# Reading a nanobody interface with dCTP deaminase, swap by swap

The target is a bacterial dCTP deaminase: MIKGDFLERLGKDGPTGLWIDPLLDERQIGEVTIDLRLGYDFLVSIVTRRPFIGIARDDERFRSIASYFQPTRRELGERFILYPDQVVLATTLEYVALPSDCYADILTRSSYTRLGITVSTMVQPGFRGCFSVELFNHGNNPIELVVGAKMFQMRLTKLVDQLKYGGLERKYFGNVRPTPSRAADDGDLPRLASLSNVDRRE

The starting binder is a nanobody (VHH): ELQLVESGGGLVQAGGSLTVSCAASGFTFNVHQEHWSRQAPGKERELVATIWTVGVALRADTVKGRFTISRDNAKNTLYLQMNSLKPEDTAMYYCARRSREDGPQTYWGQGTQVTVSG

Residues are numbered sequentially along each chain, not by an antibody scheme. The site lies mainly near the target's N-terminus: a helix bearing Leu7, Leu10 and Gly11, a loop with Asp13, a strand from Trp19 to Asp21, and the stretch from Leu23 to Glu26. Target Tyr95, Ala97 and Arg128 complete it. At the start, the binder's CDR2 covers the leucine-rich part, CDR1 meets target Gly11, Trp19 and Asp21, and CDR3 lies around target Trp19 and Asp13.

Each variant is built on and compared with the best design so far, called the template. All structures and binding effects here come from a prediction model, so they are presumably sensible estimates, but none is measured.

## 1. Position 98

With serine in place of Arg98 in CDR3, the nanobody is less likely to bind, by the model. The arginine hydrogen-bonds to the backbone of target Leu10 and Leu18 and rests against target Trp19. The variant cannot be placed reliably, but a short, neutral serine probably lacks the reach and charge that suit these backbone oxygens. The template keeps Arg98.

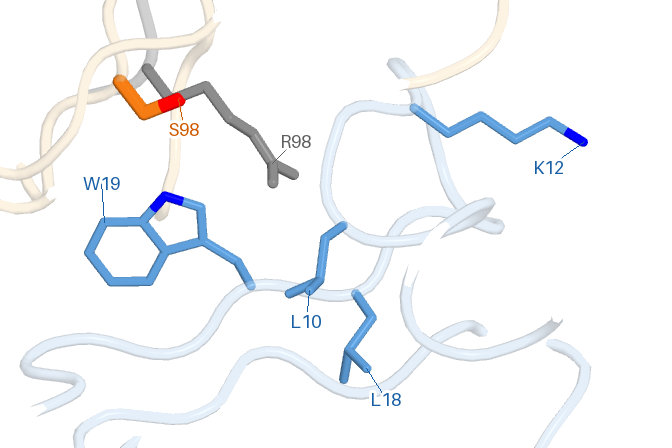
Serine in place of Arg98 near target Leu10, Lys12, Leu18 and Trp19, with the old side chain gray, the new one orange and target residues blue. Throughout, dashed lines are the polar contacts of just the one model drawn; the description keeps to bonds found in a majority of the models.

## 2. Positions 56 and 57

Leucine in place of Val56, with lysine in place of Ala57, is predicted to be very damaging. In the template's CDR2, Val56 nestles against target Leu23 through Glu26, while Ala57 only grazes target Glu26. The model finds no convincing arrangement for the variant. A larger leucine may crowd a close fit, though the lysine could equally be responsible. Neither swap is kept.

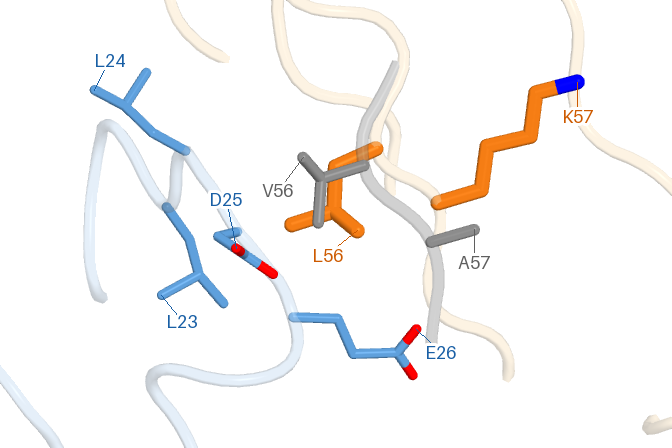
Leucine in place of Val56 and lysine in place of Ala57, with target Leu23, Leu24, Asp25 and Glu26.

## 3. Position 100

Leucine in place of Arg100 in CDR3 makes binding far more likely, by the model. Arginine lies against target Trp19 and Tyr95 and forms a salt bridge with target Asp21. Leucine gives up the bridge but touches the same residues. This aromatic patch seems to value a branched, nonpolar partner over an ion pair, whose charges are costly to strip of water. Leu100 enters the template.

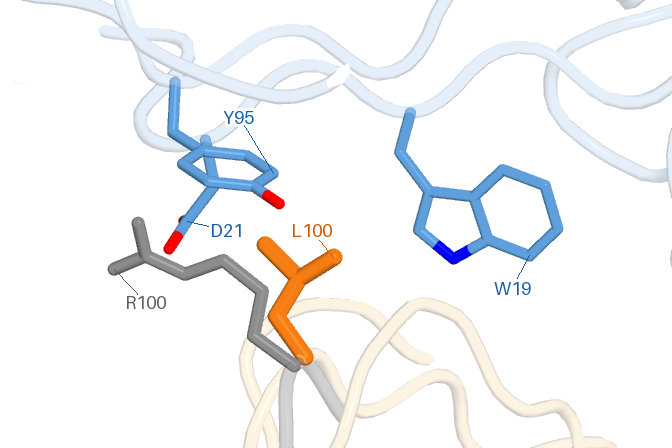
Leucine in place of Arg100, with target Trp19, Asp21 and Tyr95.

## 4. Positions 100 and 105

A variant with lysine in place of Leu100 and isoleucine in place of Gln105 is much less likely to bind, by the model. Leu100 covers target Trp19, Asp21 and Tyr95, whereas Gln105 hardly reaches target Trp19. No dependable complex emerges. Returning a charge to the aromatic patch is a plausible cause, but the swaps are not separated. The template stands.

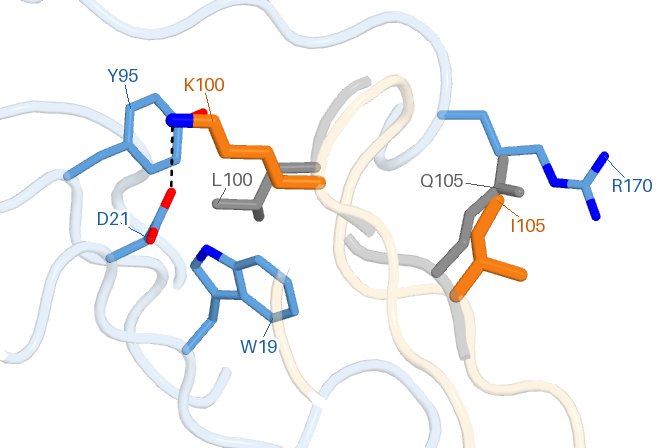
Lysine in place of Leu100 and isoleucine in place of Gln105, with target Trp19, Asp21, Tyr95 and Arg170.

## 5. Position 31

Aspartate in place of Val31 in CDR1 is predicted to be strongly damaging. Valine has no lasting contact with the target, while aspartate comes close to the likewise negative target Asp21. Binder His32 stops packing against that residue, and binder His35 against target Gly11, although Arg98 gains a salt bridge to target Asp13. Repulsion probably unsettles CDR1 in this setting. The template is unchanged.

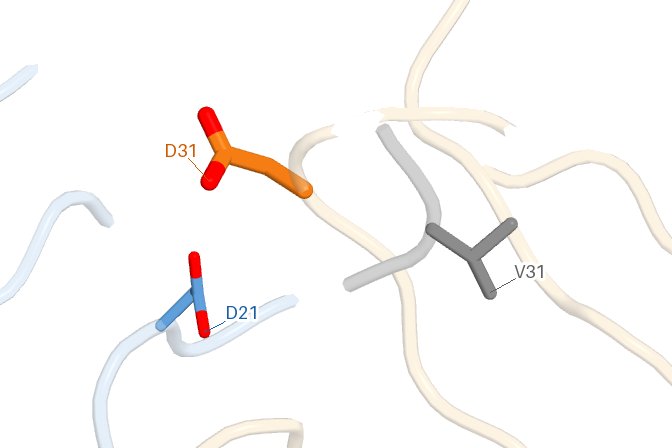
Aspartate in place of Val31 near target Asp21, with the old binder laid onto the new pose.

## 6. Position 58

By the model, methionine in place of Leu58 leaves the nanobody far less likely to bind. This CDR2 leucine fits against target Leu7, Leu23 and Glu26, and the variant's placement is uncertain. Both side chains are hydrophobic, so shape presumably matters: flexible, unbranched methionine may fill the space less well. Leu58 stays.

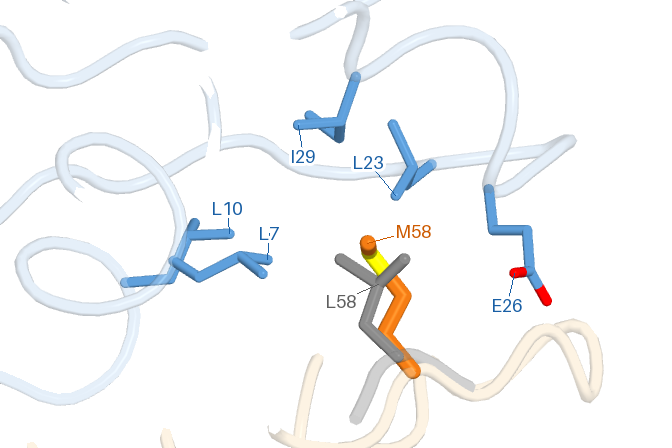
Methionine in place of Leu58, with target Leu7, Leu10, Leu23, Glu26 and Ile29.

## 7. Position 59

Tyrosine in place of Arg59 in CDR2 is predicted to be damaging. Either residue merely brushes target Leu7. Elsewhere, binder Trp52 gains contact with target Pro22, and binder Gln33 loses a hydrogen bond to the backbone of target Leu10. These shifts do not clearly explain the result. Arg59 is retained.

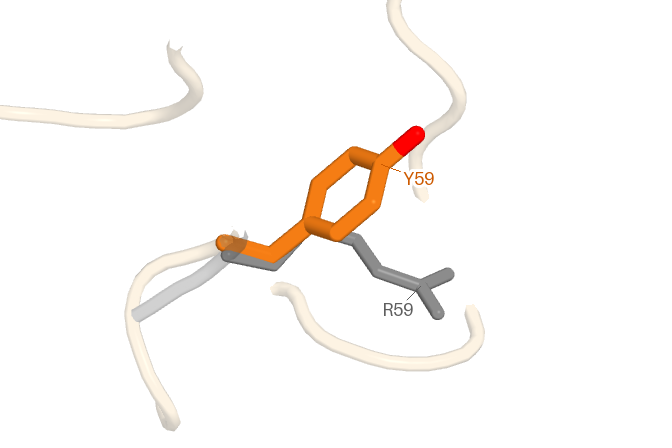
Tyrosine in place of Arg59, with no target residue close enough to be drawn.

## 8. Positions 100 and 105

Combining asparagine in place of Leu100 with tyrosine in place of Gln105 is predicted to be highly damaging. Asparagine still touches target Trp19 but not target Asp21 or Tyr95, and the tyrosine finds no steady partner. A polar residue at position 100 likely covers the aromatic patch poorly, though the tyrosine may share the blame. Both swaps are dropped.

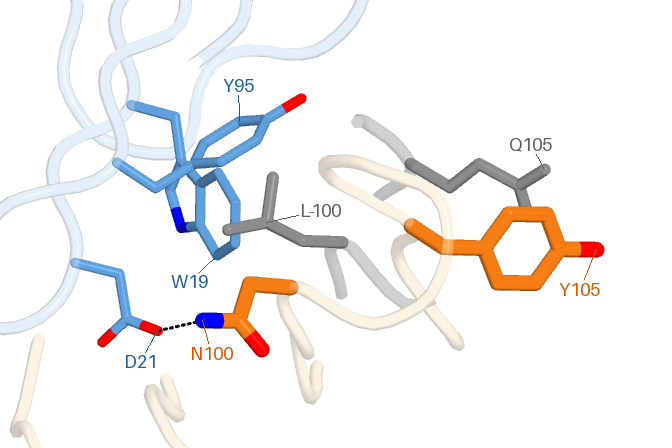
Asparagine in place of Leu100 and tyrosine in place of Gln105, with target Trp19, Asp21 and Tyr95.

## 9. Positions 52 and 57

With tyrosine in place of Trp52 and asparagine in place of Ala57, binding is far less likely, by the model. Trp52 in CDR2 presses against target Leu10 and Leu23 and hydrogen-bonds to the backbone of target Ile20, while Ala57 is peripheral. The variant has no trustworthy pose. Tyrosine is aromatic but positions its hydrogen-bond donor differently, which may matter, as may the asparagine. The template holds.

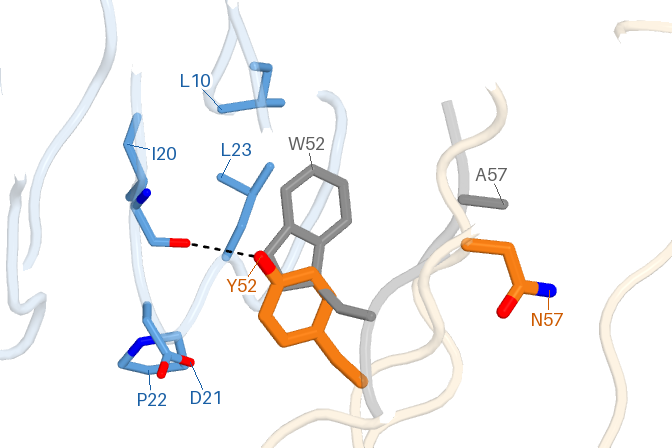
Tyrosine in place of Trp52 and asparagine in place of Ala57, with target Leu10 and Ile20 through Leu23.

## 10. Position 52

Serine in place of Trp52 is predicted to be severely damaging. The model cannot settle on a complex, and this time the effect belongs to position 52 alone. Serine is presumably too small to span target Leu10 and Leu23 or to reach the backbone of target Ile20. The swap is discarded.

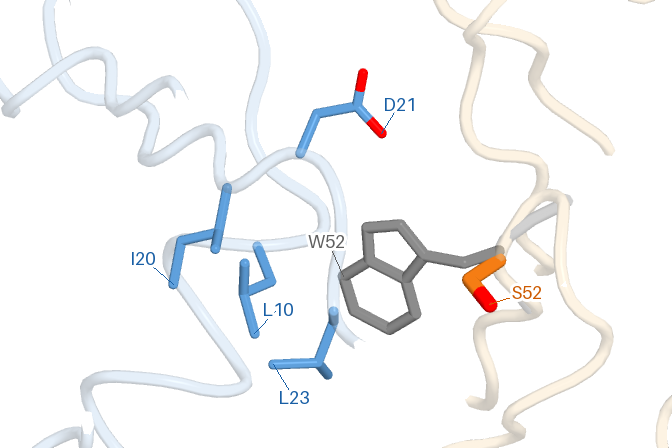
Serine in place of Trp52, laid onto the earlier design's pose, with target Leu10, Ile20, Asp21 and Leu23.

## 11. Position 52

Valine in place of Trp52 makes the nanobody much less likely to bind, by the model. Again no reliable pose results. Valine is nonpolar like the target's leucines, yet it has neither the broad indole ring nor its NH donor. Hydrophobicity alone appears insufficient here, and Trp52 remains.

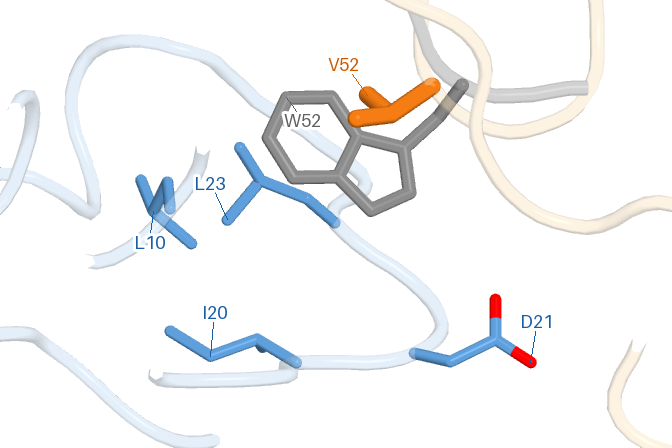
Valine in place of Trp52, laid onto the earlier design's pose, with target Leu10, Ile20, Asp21 and Leu23.

## 12. Positions 98 and 106

Lysine in place of Arg98, together with serine in place of Thr106, is predicted to be advantageous. Arginine hydrogen-bonds to the backbone of target Leu10, Lys12 and Leu18; lysine keeps the positive charge but only the bond to Leu10. Where threonine leans on target Asp13, serine hydrogen-bonds to it through both backbone and side chain. Binder Leu100 also reaches target Ala97, and the backbone of binder Glu101 bonds to target Arg128. CDR3 may be seated better overall, though neither swap can be credited alone. Both join the template.

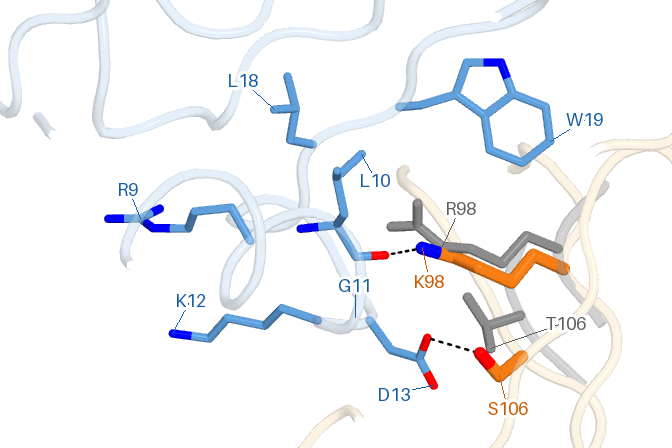
Lysine in place of Arg98 and serine in place of Thr106, with target Arg9 through Asp13, Leu18 and Trp19.

## 13. Positions 101 and 106

Tyrosine in place of Glu101 and asparagine in place of Ser106 give a variant far less likely to bind, by the model. Position 101 loses its backbone hydrogen bond to target Arg128, and binder Pro104 leaves target Trp19. Asparagine preserves the bonds to target Asp13 and adds a bond to the backbone of target Gly11. That local gain may come at the expense of the rest of the loop. Neither swap is carried forward.

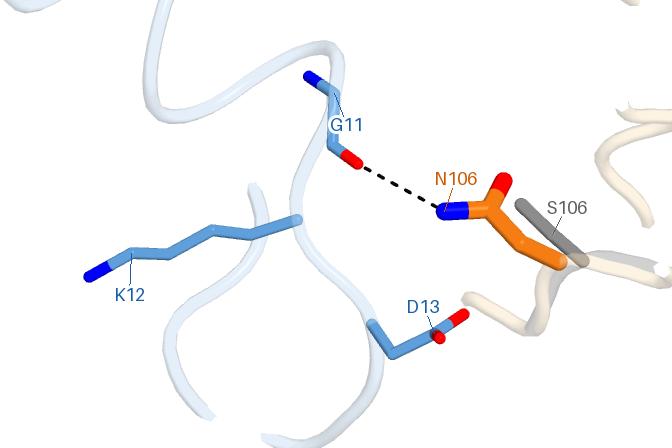
Asparagine in place of Ser106, with target Gly11, Lys12 and Asp13.

## 14. Positions 31 and 34

Aspartate in place of Val31, paired with methionine in place of Glu34, makes binding more likely, by the model. Neither CDR1 position touches the target steadily, before or after, so the effect seems indirect. Binder Gln33 gains a hydrogen bond to target Asp21 as His32 loses its own. Binder Trp52 and Lys98 gain contact with target Pro22 and Trp19 respectively, while Trp108 loses its bond to target Asp13.

Asp31 alone is strongly disfavored in variant 5, but here it makes no close approach to target Asp21. Removing Glu34 may offset the added negative charge, although the template's CDR3 also differs. Both swaps are kept.

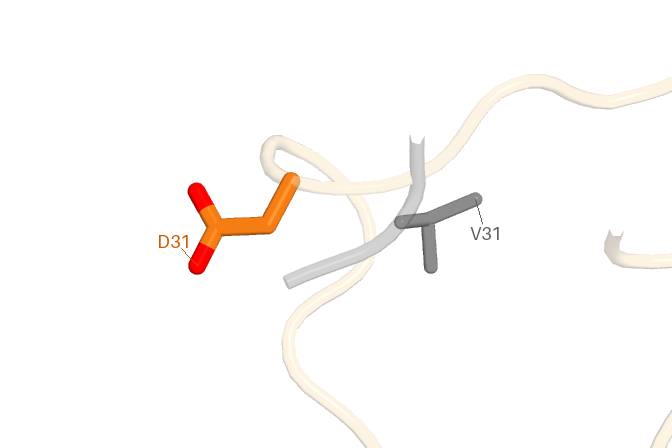
Aspartate in place of Val31, with no target residue near enough to be drawn.

## 15. Positions 100 and 106

Threonine in place of Leu100, with asparagine in place of Ser106, is predicted to be very damaging. Leu100 now contacts target Trp19, Tyr95, Ala97 and Arg128. Threonine packs only against Trp19, while its backbone bonds to Arg128. Asparagine again adds a bond to target Gly11, and binder Trp52 and Leu58 lose contact with target Pro22 and Leu23 respectively. The new hydrogen bonds apparently do not repay the lost nonpolar packing. The template stays as it is.

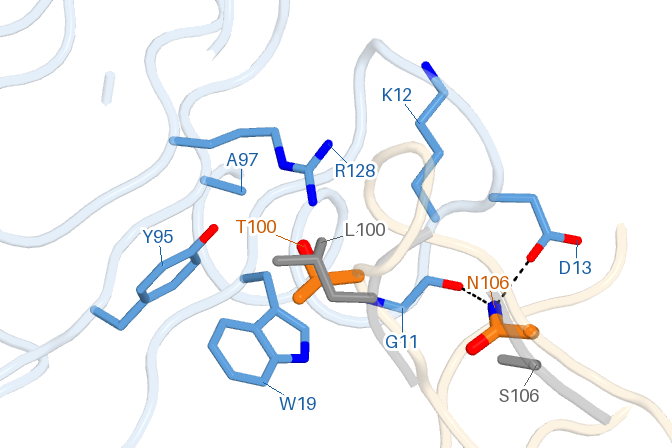
Threonine in place of Leu100 and asparagine in place of Ser106, with target Gly11 through Asp13, Trp19, Tyr95, Ala97 and Arg128.

## 16. Position 98

By the model, glutamine in place of Lys98 makes binding much less likely. Lysine bonds to the backbone of target Leu10 and lies along target Trp19, and the variant cannot be positioned with confidence. Glutamine can donate hydrogen bonds but is shorter and neutral. Read with variant 1, this suggests a need for a long, positive side chain. Lys98 stays.

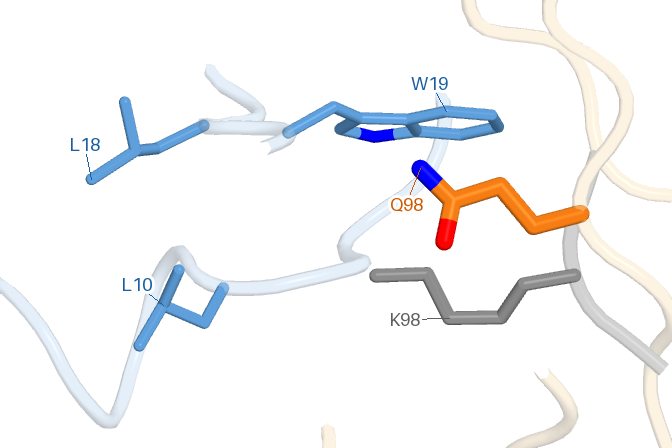
Glutamine in place of Lys98, with target Leu10, Leu18 and Trp19.

## 17. Positions 52 and 105

Leucine in place of Trp52 and threonine in place of Gln105 are together predicted to be highly damaging. Trp52 covers target Leu10, Pro22 and Leu23 and bonds to target Ile20, whereas Gln105 only skims target Asp13. The modelled complex is unreliable. Given the single swaps at position 52, losing the indole is the likelier cause. Neither swap is adopted.

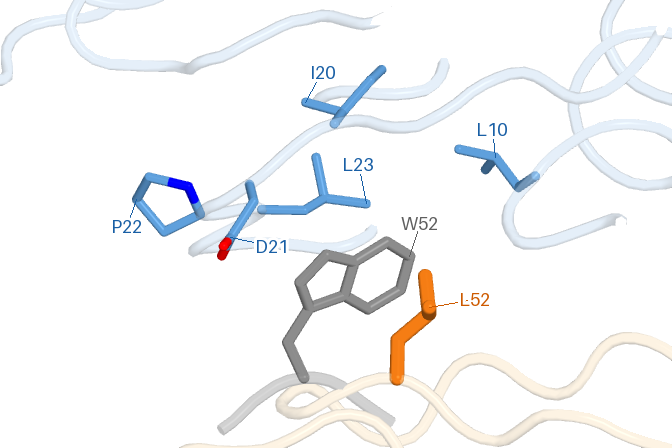
Leucine in place of Trp52, with target Leu10 and Ile20 through Leu23.

## 18. Positions 104 and 106

With tyrosine in place of Pro104 and lysine in place of Ser106, the nanobody is far less likely to bind, by the model. Proline sits against target Gly17, Leu18 and Trp19, with a main-chain hydrogen bond to target Gly14. Tyrosine instead touches target Asp13 and Gly14, and lysine loses serine's bonds to Asp13 despite its complementary charge. The bulkier pair probably displaces CDR3, and both swaps are rejected.

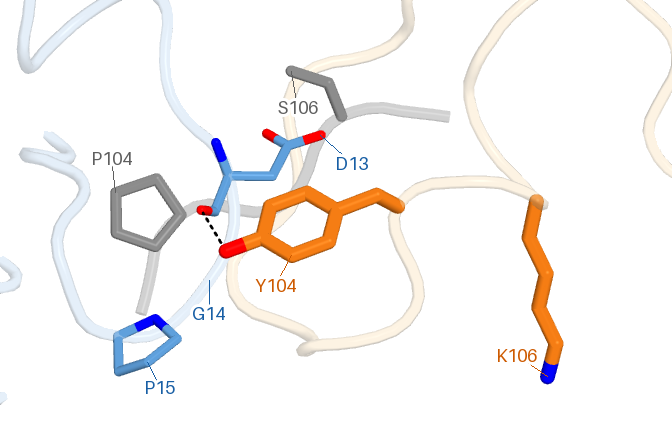
Tyrosine in place of Pro104 and lysine in place of Ser106 near target Asp13, Gly14 and Pro15, with the old binder laid onto the new pose.

## What this target wants from a binder

The best design overall is variant 14: ELQLVESGGGLVQAGGSLTVSCAASGFTFNDHQMHWSRQAPGKERELVATIWTVGVALRADTVKGRFTISRDNAKNTLYLQMNSLKPEDTAMYYCARKSLEDGPQSYWGQGTQVTVSG

It differs from the start by Asp31, Met34, Lys98, Leu100 and Ser106. By the model, it is far more likely to bind, and its interface is predicted with confidence.

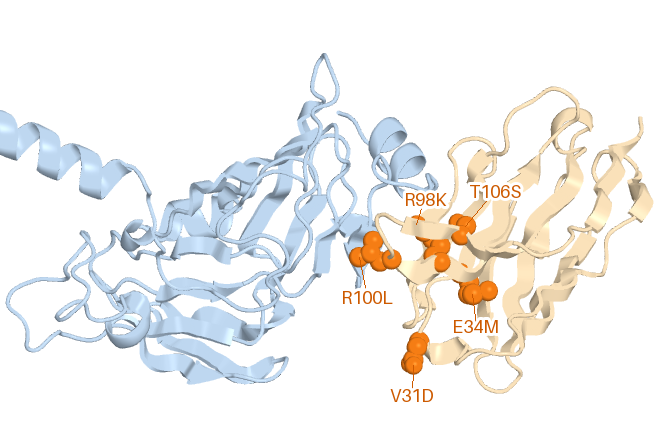
The final complex, with the target pale blue, the binder pale orange and the side chains that differ from the start as orange spheres.

In the binder's CDR2, the predictions favor a closely fitted nonpolar surface against the target's leucines: tryptophan at 52, which combines broad packing with a bond to the target backbone, leucine at 58 and, on less direct evidence, valine at 56.

In CDR3, they favor a long, positive side chain at 98 for the backbone of target Leu10, and leucine at 100 for target Trp19 and Tyr95. Paired swaps also support binder Pro104 against target Trp19, a small serine at 106 for target Asp13, and Glu101, whose backbone meets target Arg128. In CDR1, Gln33 bonds to the target strand at Ile20 and Asp21, though no variant tests it.

The predictions argue against replacing binder Trp52, Leu58 or Arg59, neutralizing position 98, putting charged or polar residues at 100, or adding bulk at 104 and 106 together. They also disfavor a negative charge close to target Asp21, and binder Asp31 is favored only alongside Met34 in the later template. Throughout, extra polar contacts appear to be a poor trade for well-fitted packing.